Q: The target is the NGG1p interacting factor NIF3 from a bacterium of the Cyanobacteriota/Melainabacteria group, possibly one domain of it. Its sequence: MTKQRNYKLVVFVPQSHLELVRIALCKAGAGQIGKKYDNCTFMSPGIGTFQPLKGVKPFLGRQGKIERVGEARLETIVPANKIKKIIAAMKKVHPYEEAAYDVYKLENY
The binder is an antibody Fv, with a heavy chain (HC) and a light chain (LC). The starting design: VH: QVQLQQSGAELVRPGTSVKMSCKAAGYFFAAYSMGWIKQRPGHGLEWIGDINAASGKTNYNEKFKVKATLTADTSSVTAYMQLSSLTSEDSAIYYCTRKLFRFNEYWGQGTLVTVSA VL: DIVMTQSPSSLAMSVGQKVTLSCKSSQSLKLPEVDLDALAWYQQKPGQSPKMLVYFASNRHSGVPDRFIGSGSGTDFTLTISSVQAEDLADYFCQQGGKTPSTFGAGTKLELK

Predicted starting complex, target first:
């Protein structure tokens, strides 16, 4: 009997859309722990940084200048067999065309 | 403990301008958009616009695009709305709100504007 | 603009009664990429600013008592107060967030019988 492989999904999202993105992730299957708990997420406020490069017409800030934006780090556990569906659901509701997110493979202990 | 403290009531003459403030506390101001809502007896509630506190980007209801100007100052943790060319139709209570999606999660106590000749 | 129609305009009730408030939109409020409806409910007590009760049609905002139940989808929405308390006397407004400009219903006044 093989254990279900899980990922940690981390999404950076403006607070205005945090609840919408959280709901979309969980409806798609994120945040389930052992069939006993649902909607399991962690959220923390923070400041993201970025620097638009040469040839980019940034929506925010100036080309070549480091920008700072307030956002939330939203993270949750995701079954490996649902990761693509969950990322797609997140992207559909994320306010940015290029959403910042990371996927981490989790060990089973 | 989100708090939105609005400036006091204004009694002003037609044709002038008024600028009201909304000082935020209890949350990371730069991470949110601030909305503005007009409430007038018999006319209900109307969305005026919102401003992203970090970027200064605004979205206006077309009805208010010429009337209202929204600004925000992250260093003073305060959002502002200026109403120009005041008429009796502008007499109302004006609320600032912290946005959740396109909804209004937390509301200030309101600023009463009375336009009188 | 999406027109929001609330009914009844006013309602008198006794403590402990179940109350159902209606909100109808002129267009669907369903968000096309998710199974959520862009509707919120607010309570406004006399002399106070509005307070959010429900968002995305059925999600209770933090600290809102369990007796407040939002339901419905598409164009037809309800706010149910399962057992009305004296402190629930207020105006109730719905708001759509599905299409700009965001618009509100005219409200329902809930009064003590």
């Amino acid at each position: 009997m093989t254990k279900q492989r899980n990922y940690k999904l981390v999404v950076f999202v403006p607070q205005s859309h945090l609840e919408l993105v959280r709901i979309a992730l969980c409806k798609a299957g994120a945040g389930q722990i052992g069939k006993k708990y649902d909607n399991c997420t962690f959220m923390s406020p923070g400041i993201g940084t970025f620097q638009p490069l040469k040839g980019v017409k940034p929506f925010l800030g100036r080309q070549g200048k480091i920008e700072r934006v307030g956002e939330a780090r939203l993270e949750t556990i995701v079954p490996a067999n649902k990761i693509k569906k969950i990322i797609a659901a997140m992207k559909k509701v994320h306010p940015y065309e290029e959403a910042a997110y990371d996927v981490y493979k989790l060990e089973n202990y | 403990q989100v708090q939105l403290q609005q400036s006091g009531a204004e009694l002003v003459r037609p044709g002038t301008s008024v600028k009201m403030s909304c000082k935020a506390a209890g949350y990371f101001f730069a991470a949110y958009s601030m909305g503005w809502i007009k409430q007038r007896p018999g006319h209900g509630l109307e969305w005026i616009g919102d401003i992203n506190a970090a970027s200064g980007k605004t979205n206006y209801n077309e009805k208010f695009k010429v009337k209202a100007t929204l600004t925000a100052d992250t260093s003073s943790v305060t959002a502002y709305m200026q109403l120009s060319s005041l008429t009796s139709e502008d007499s109302a209570i004006y609320y600032c709100t912290r946005k959740l999606f396109r909804f209004n999660e937390y509301w200030g106590q309101g600023t009463l504007v009375t336009v009188s000749a | 603009d999406i027109v929001m129609t609330q009914s009844p305009s006013s309602l008198a009730m006794s403590v402990g009664q179940k109350v159902t408030l209606s909100c109808k939109s002129s267009q669907s409020l369903k968000l096309p990429e998710v199974d959520l409806d862009a509707l919120a409910w607010y309570q406004q007590k006399p002399g106070q600013s509005p307070k959010m009760l429900v968002y995305f049609a059925s999600n209770r905002h933090s600290g809102v008592p369990d007796r407040f139940i939002g339901s419905g989808s598409g164009t037809d929405f309800t706010l149910t107060i399962s057992s009305v308390q004296a402190e629930d006397l207020a105006d109730y407004f719905c708001q759509q967030g599905g299409k700009t400009p965001s618009t509100f219903g005219a409200g329902t006044k809930l009064e003590l019988k």
How does it sit on the target?

A: The two chains share one continuous patch. HC Tyr32 and HC Phe101 meet the target's loop at Gln15, Ser16 and His17, while HC Phe28 lies against target Gly46 and Ile47. The LC covers the neighboring helices: LC Tyr55 hydrogen-bonds to target Glu19, LC Phe56 and LC Leu36 sit on greasy residues such as target Ile23, and LC Asp35 bonds through its backbone to target Lys27. Residues are numbered sequentially along each chain. Both the structures and the binding effects here are computed estimates, and no experiment has tested them.

Q: The first mutant has two mutations: arginine in place of HC Ala31, which touches target Gly70, and isoleucine in place of LC Phe56, which covers target Leu20 and Ile23. What happens?

A: Predicted binding is about unchanged, so the starting design remains the baseline. The modeled pose differs: HC Arg31 now lies against target Tyr96, and LC Ile56 keeps Leu20 but not Ile23. These contacts don't show why the result is so even, and the paired mutations can't be judged separately.

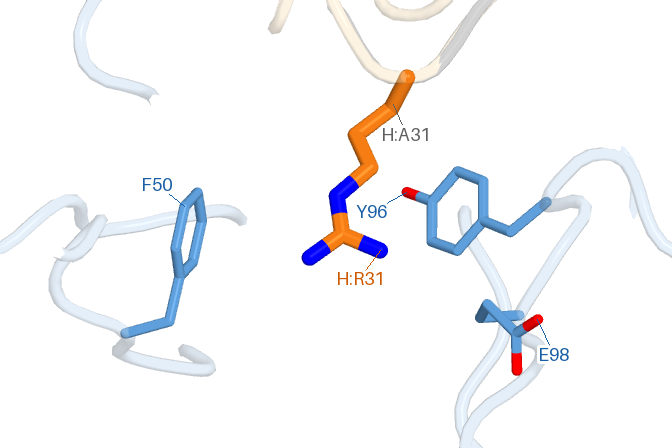
Arginine in place of HC Ala31, near target Phe50, Tyr96 and Glu98, with the old side chain gray, the new one orange, target residues blue, and the old binder laid onto the new pose. Dashes in these pictures mark polar contacts in a single prediction; the text follows the consensus of the predictions, so the two can differ.

Q: Next, tyrosine in place of HC Phe101. The phenylalanine pairs backbone to backbone with target Ser16 and rests on target His17 and Leu20. Does one added hydroxyl matter?

A: It is predicted to boost binding, and this mutant becomes the baseline. The backbone bond to Ser16 and the contact with His17 persist, though Leu20 is no longer a clear neighbor. Tyrosine keeps the aromatic ring and adds polarity, which may suit this mixed polar and greasy spot.

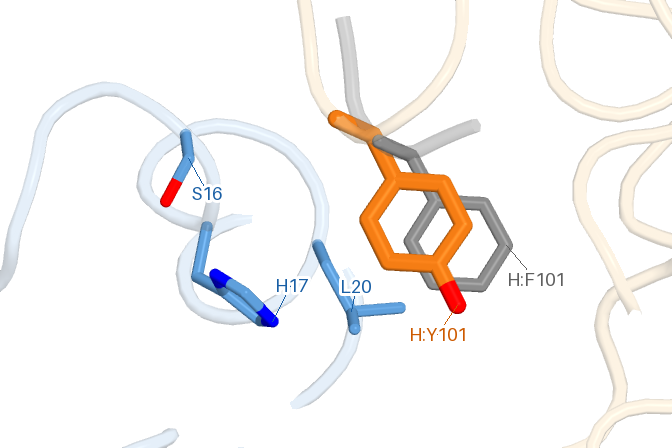
Tyrosine in place of HC Phe101, with target Ser16, His17 and Leu20.

Q: What if both HC tyrosines go, with methionine in place of HC Tyr32, which sits on target Gln15, and serine in place of HC Tyr101, which holds Ser16 and His17?

A: This mutant ranks far lower, and the baseline stands. The model finds no reliable placement for it, so there are no new contacts to interpret. Losing two aromatic rings at once probably costs too much contact surface, but the pair doesn't reveal which loss matters more.

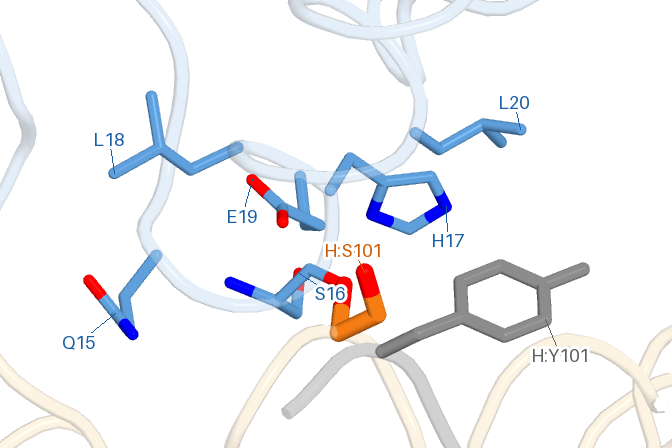
Serine in place of HC Tyr101, with target residues Gln15 to Leu20.

Q: On the LC, consider phenylalanine in place of Tyr55. The tyrosine both touches target Glu19 and hydrogen-bonds to it. Only the hydroxyl is removed.

A: Binding is predicted to diminish greatly, so the mutation is not kept. The mutant's pose is too uncertain to trust its contacts. Since the ring remains, the likely loss is the hydrogen bond to the charged glutamate.

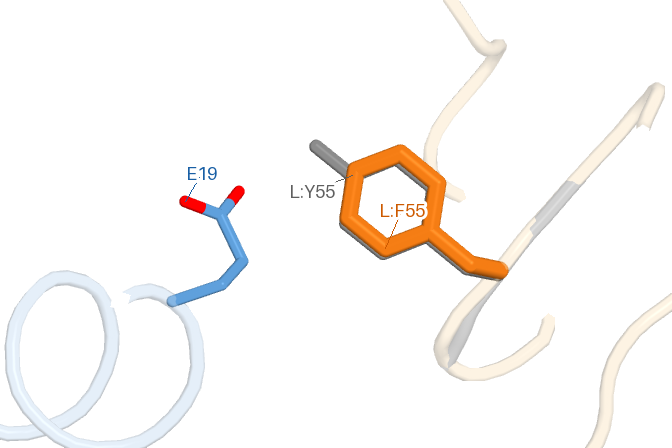
Phenylalanine in place of LC Tyr55, beside target Glu19, laid onto the earlier design's pose.

Q: And tryptophan in place of LC Leu36, which nestles against target Ile23? It is greasy too, but much larger.

A: It ranks far lower, and the baseline is unchanged. Again the model doesn't commit to a pose. Tryptophan's bulk may be more than this spot can hold.

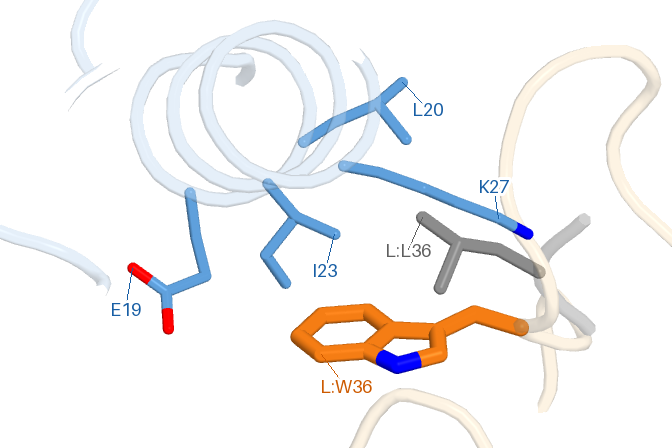
Tryptophan in place of LC Leu36, with target Glu19, Leu20, Ile23 and Lys27.

Q: Now two aromatic residues are exchanged together: histidine in place of HC Phe28, which covers target Pro45, Gly46 and Ile47, and arginine in place of LC Phe56, which covers target Glu19, Leu20 and Ile23.

A: The double mutant is predicted to diminish binding severely and is dropped. No dependable arrangement emerges for either new side chain. Both mutations put more polar groups against largely nonpolar surface, a plausible cause, but their shares can't be separated.

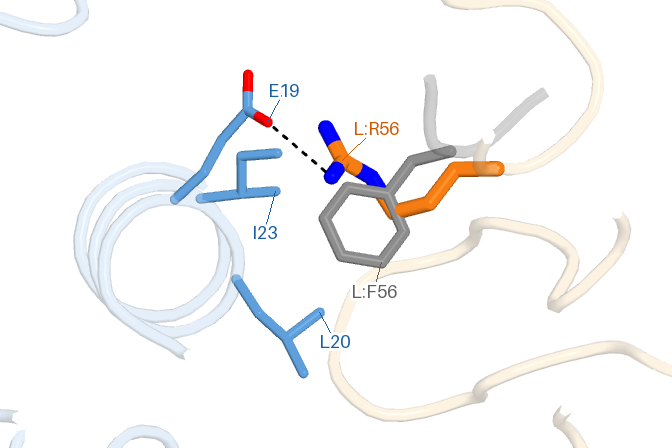
Arginine in place of LC Phe56, with target Glu19, Leu20 and Ile23.

Q: Another pair: valine in place of HC Ala54, which touches target Val69, and tyrosine in place of LC Asn59, which only grazes target Ile23.

A: Together they rank higher, and the baseline now carries both. HC Val54 reaches target Ile47, Arg68 and Val69, and LC Tyr59 settles fully against Ile23. The larger, less polar side chains probably cover more of the target's greasy surface, though this mutant can't say which one contributes more.

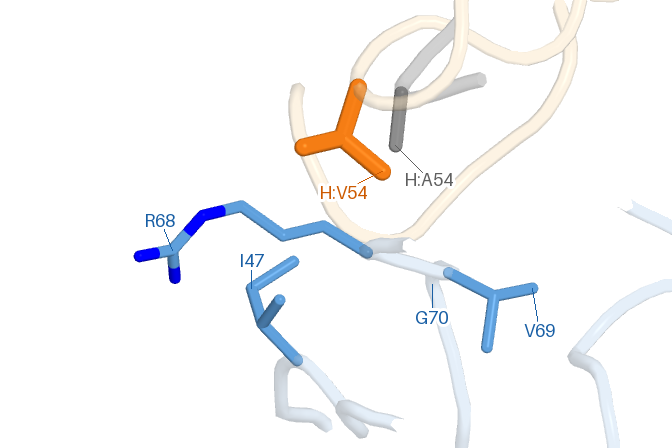
Valine in place of HC Ala54, with target Ile47, Arg68, Val69 and Gly70.

Q: From there, take proline in place of HC Ala30, which makes only slight contact with target Ile47 and Gly70, plus arginine in place of HC Tyr101, which pairs with Ser16 and covers Leu20.

A: This mutant ranks far below the baseline, which stays. The binder adopts a different pose, in which the HC Arg101 side chain hydrogen-bonds to the backbone of target His94 and Tyr96, and HC Pro30 has no lasting contact. The new bonds apparently don't repay the lost aromatic contact at Leu20, but the proline may also contribute.

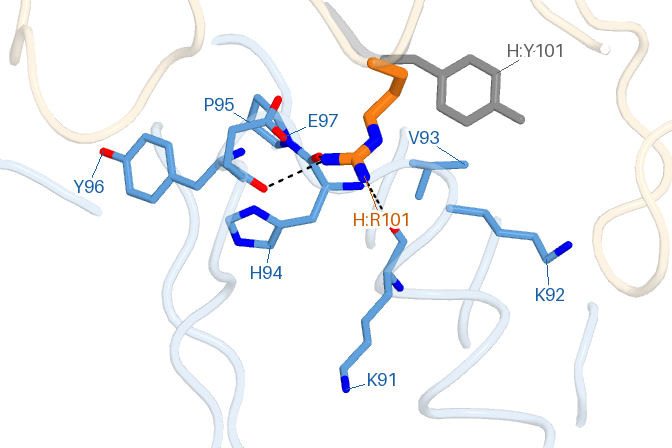
Arginine in place of HC Tyr101, near target residues Lys91 to Glu97, with the old binder laid onto the new pose.

Q: Back to LC Tyr55 and its hydrogen bond to target Glu19. What about valine there, with neither ring nor hydroxyl?

A: Predicted binding falls sharply, and the mutation is rejected. LC Val55 holds no stable contact with the target. LC Asp35 gains a salt bridge to target Lys27, but that doesn't rescue the mutant. As with phenylalanine, the missing bond to Glu19 is the likely problem.

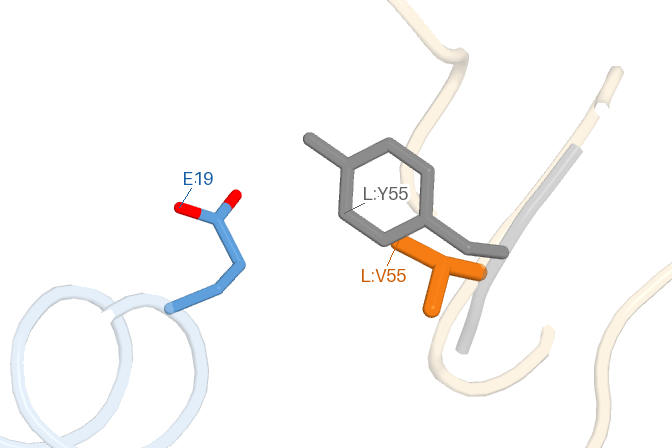
Valine in place of LC Tyr55, beside target Glu19.

Q: Does lysine in place of HC Tyr101 do any differently, tested alone? The tyrosine still pairs with Ser16 and rests on Leu20.

A: It is predicted to diminish binding, plainly but less drastically than the arginine double mutant, so tyrosine stays. The pose changes again: the lysine side chain hydrogen-bonds to the backbone of target Lys91 and His94 and lies against Lys92. Placing a positive charge near target lysines is probably unfavorable.

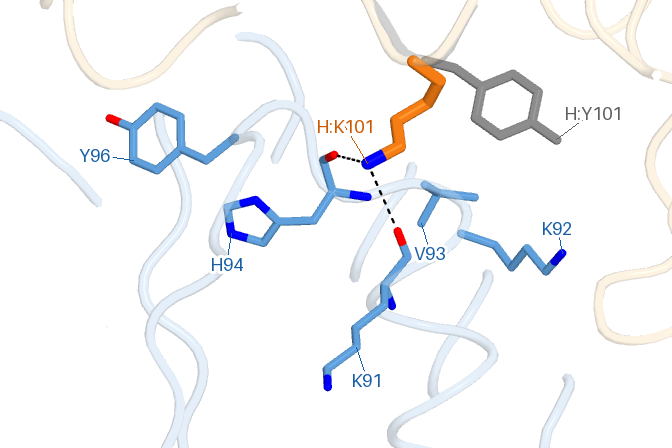
Lysine in place of HC Tyr101, near target Lys91, Lys92, Val93, His94 and Tyr96, with the old binder laid onto the new pose.

Q: At HC Tyr32, which covers target Gln15, what does proline do? It gives up the ring entirely.

A: The mutant ranks higher and becomes the baseline. HC Pro32 itself only brushes Gln15, but HC Ser33 and HC Lys99 now bond to Gln15 through their backbones, and HC Arg98 lies against it. In exchange, HC Phe28 loses Gly46 and Ile47, and HC Val54 loses Ile47. The smaller side chain may leave room for the neighbors to approach Gln15.

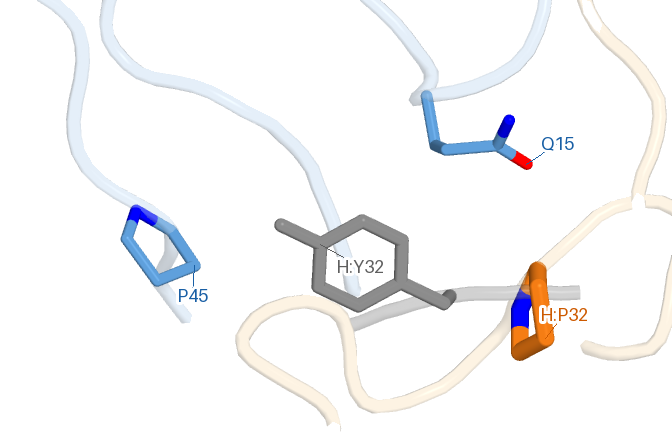
Proline in place of HC Tyr32, with target Gln15 and Pro45.

Q: Then tyrosine in place of HC Pro32 restores the old residue, alongside glutamine in place of HC Asn52, which has no steady target contact.

A: Predicted binding is much the same, so the baseline keeps proline and asparagine. The pose shifts back: HC Tyr32 covers Gln15, and HC Phe28 and HC Val54 regain their lost contacts, while the three neighboring contacts with Gln15 disappear. HC Gln52 touches nothing steadily. One set of contacts seems to trade for the other, which leaves proline's advantage in some doubt.

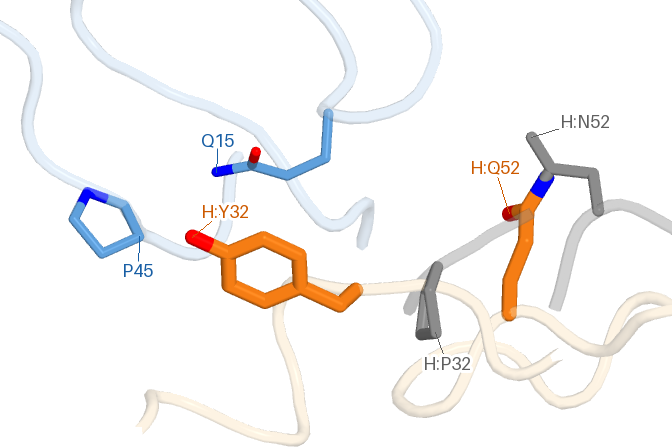
Tyrosine in place of HC Pro32 and glutamine in place of HC Asn52, with target Gln15 and Pro45.

Q: What if HC Tyr101 is cut back to alanine? The tyrosine pairs with Ser16 and covers His17 and Leu20.

A: The alanine mutant ranks far lower, and the baseline holds. The backbone bond to Ser16 survives, but the contacts with His17 and Leu20 vanish, and HC Phe28 also loses Pro45. That suggests the backbone bond isn't enough without the ring.

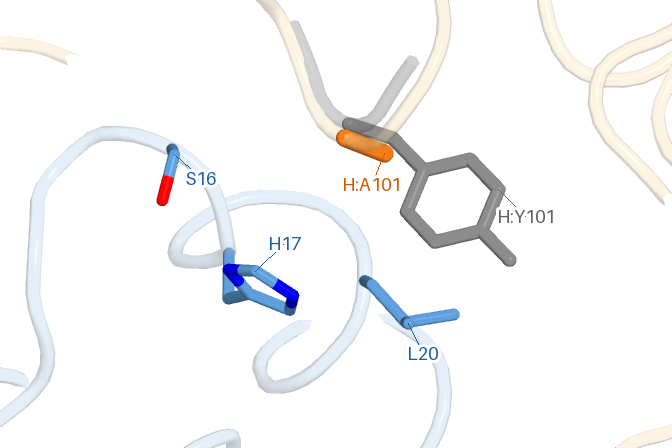
Alanine in place of HC Tyr101, with target Ser16, His17 and Leu20.

Q: Consider tyrosine in place of HC Lys57, which lies along target Phe59. Might ring against ring help?

A: There is no real change in predicted binding, and lysine remains. HC Tyr57 lies against the same Phe59. Either side chain seems able to cover that ring.

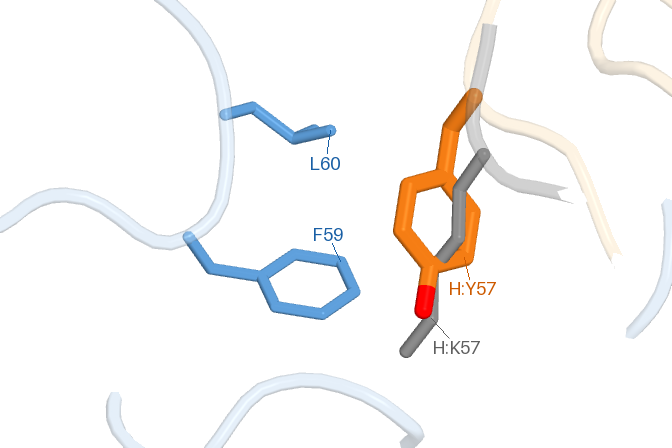
Tyrosine in place of HC Lys57, with target Phe59 and Leu60.

Q: And leucine in place of HC Phe28, which now touches target Pro45?

A: It ranks level with the baseline, which keeps phenylalanine. HC Leu28 makes only faint contact with Pro45. Both residues are nonpolar, which may be all this edge requires.

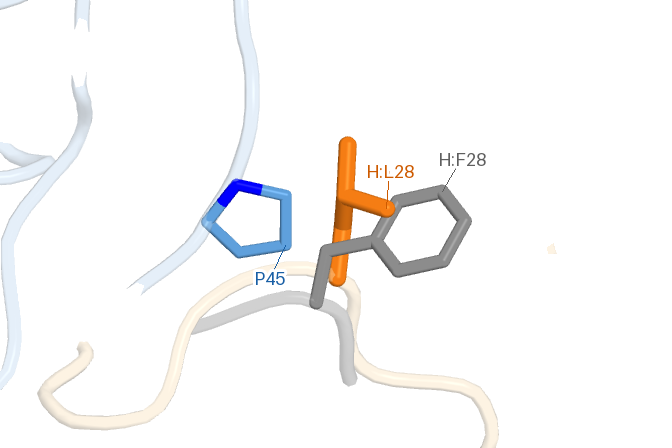
Leucine in place of HC Phe28, with target Pro45.

Q: HC Lys99 bonds to target Gln15 through its backbone. Does leucine in its place disturb that?

A: Hardly: predicted binding holds steady, and the baseline doesn't change. HC Leu99 makes the same backbone bond, so the lysine side chain appears to matter little.

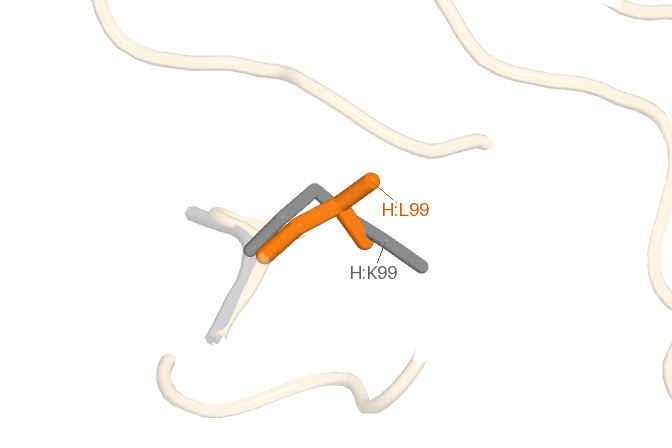
Leucine in place of HC Lys99, with no target residue close enough to be drawn.

Q: What about leucine in place of LC Tyr59, which rests on target Ile23? It stays greasy but loses the ring.

A: It is predicted to diminish binding strongly, so tyrosine stays. LC Leu59 barely reaches Ile23, and LC Leu36 loses its contact with target Lys27. Leucine's smaller side chain probably covers too little here.

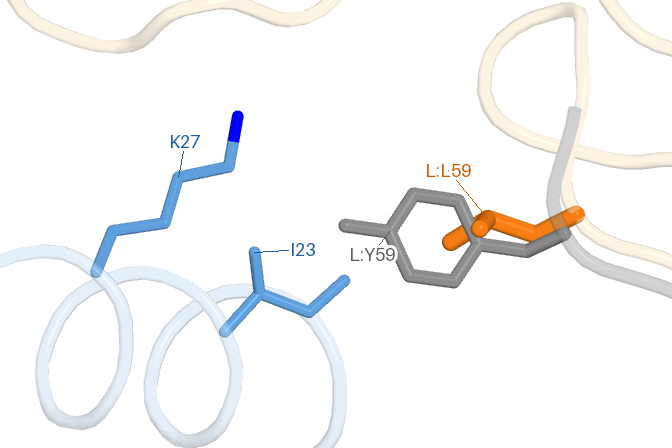
Leucine in place of LC Tyr59, with target Ile23 and Lys27.

Q: Which design stands best overall?

A: It is the mutant with HC Pro32, HC Val54, HC Tyr101 and LC Tyr59. It ranks far above the starting design, with moderate confidence in its modeled interface. Its sequence: VH: QVQLQQSGAELVRPGTSVKMSCKAAGYFFAAPSMGWIKQRPGHGLEWIGDINAVSGKTNYNEKFKVKATLTADTSSVTAYMQLSSLTSEDSAIYYCTRKLYRFNEYWGQGTLVTVSA VL: DIVMTQSPSSLAMSVGQKVTLSCKSSQSLKLPEVDLDALAWYQQKPGQSPKMLVYFASYRHSGVPDRFIGSGSGTDFTLTISSVQAEDLADYFCQQGGKTPSTFGAGTKLELK

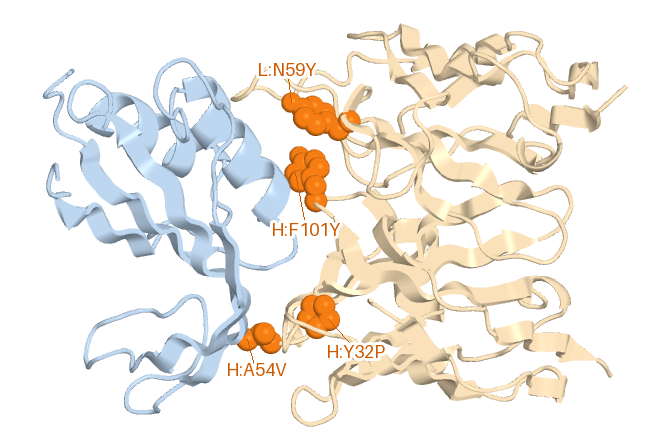
The whole final complex, target pale blue and binder pale orange, with the side chains that differ from the start as orange spheres.

Q: What does this target want from a binder?

A: The predictions favor tyrosine at three positions. At HC 101, its ring covers target His17 and Leu20 beside the backbone bond to Ser16; phenylalanine ranks lower, and lysine and alanine lower still. At LC 55, the hydroxyl's bond to Glu19 looks essential, since neither phenylalanine nor valine replaces it. At LC 59, tyrosine covers Ile23 far better than leucine.

Around these, nonpolar side chains of fitting size are favored. LC Leu36 suits its place near Ile23, where tryptophan does not. HC Phe28 tolerates leucine, and LC Phe56 may tolerate isoleucine, though that was seen only in a pair. Polar or charged replacements at these two look risky, but they too were tested only together. HC Val54 is promising, with its own share unproven.

At Gln15, a compact HC Pro32 lets neighboring backbones bond, yet tyrosine ranks similarly when paired with HC Gln52. HC 57 and HC 99 are more forgiving. Above all, the predictions advise against giving up the tyrosine contacts at Leu20, Glu19 and Ile23 for new bonds elsewhere.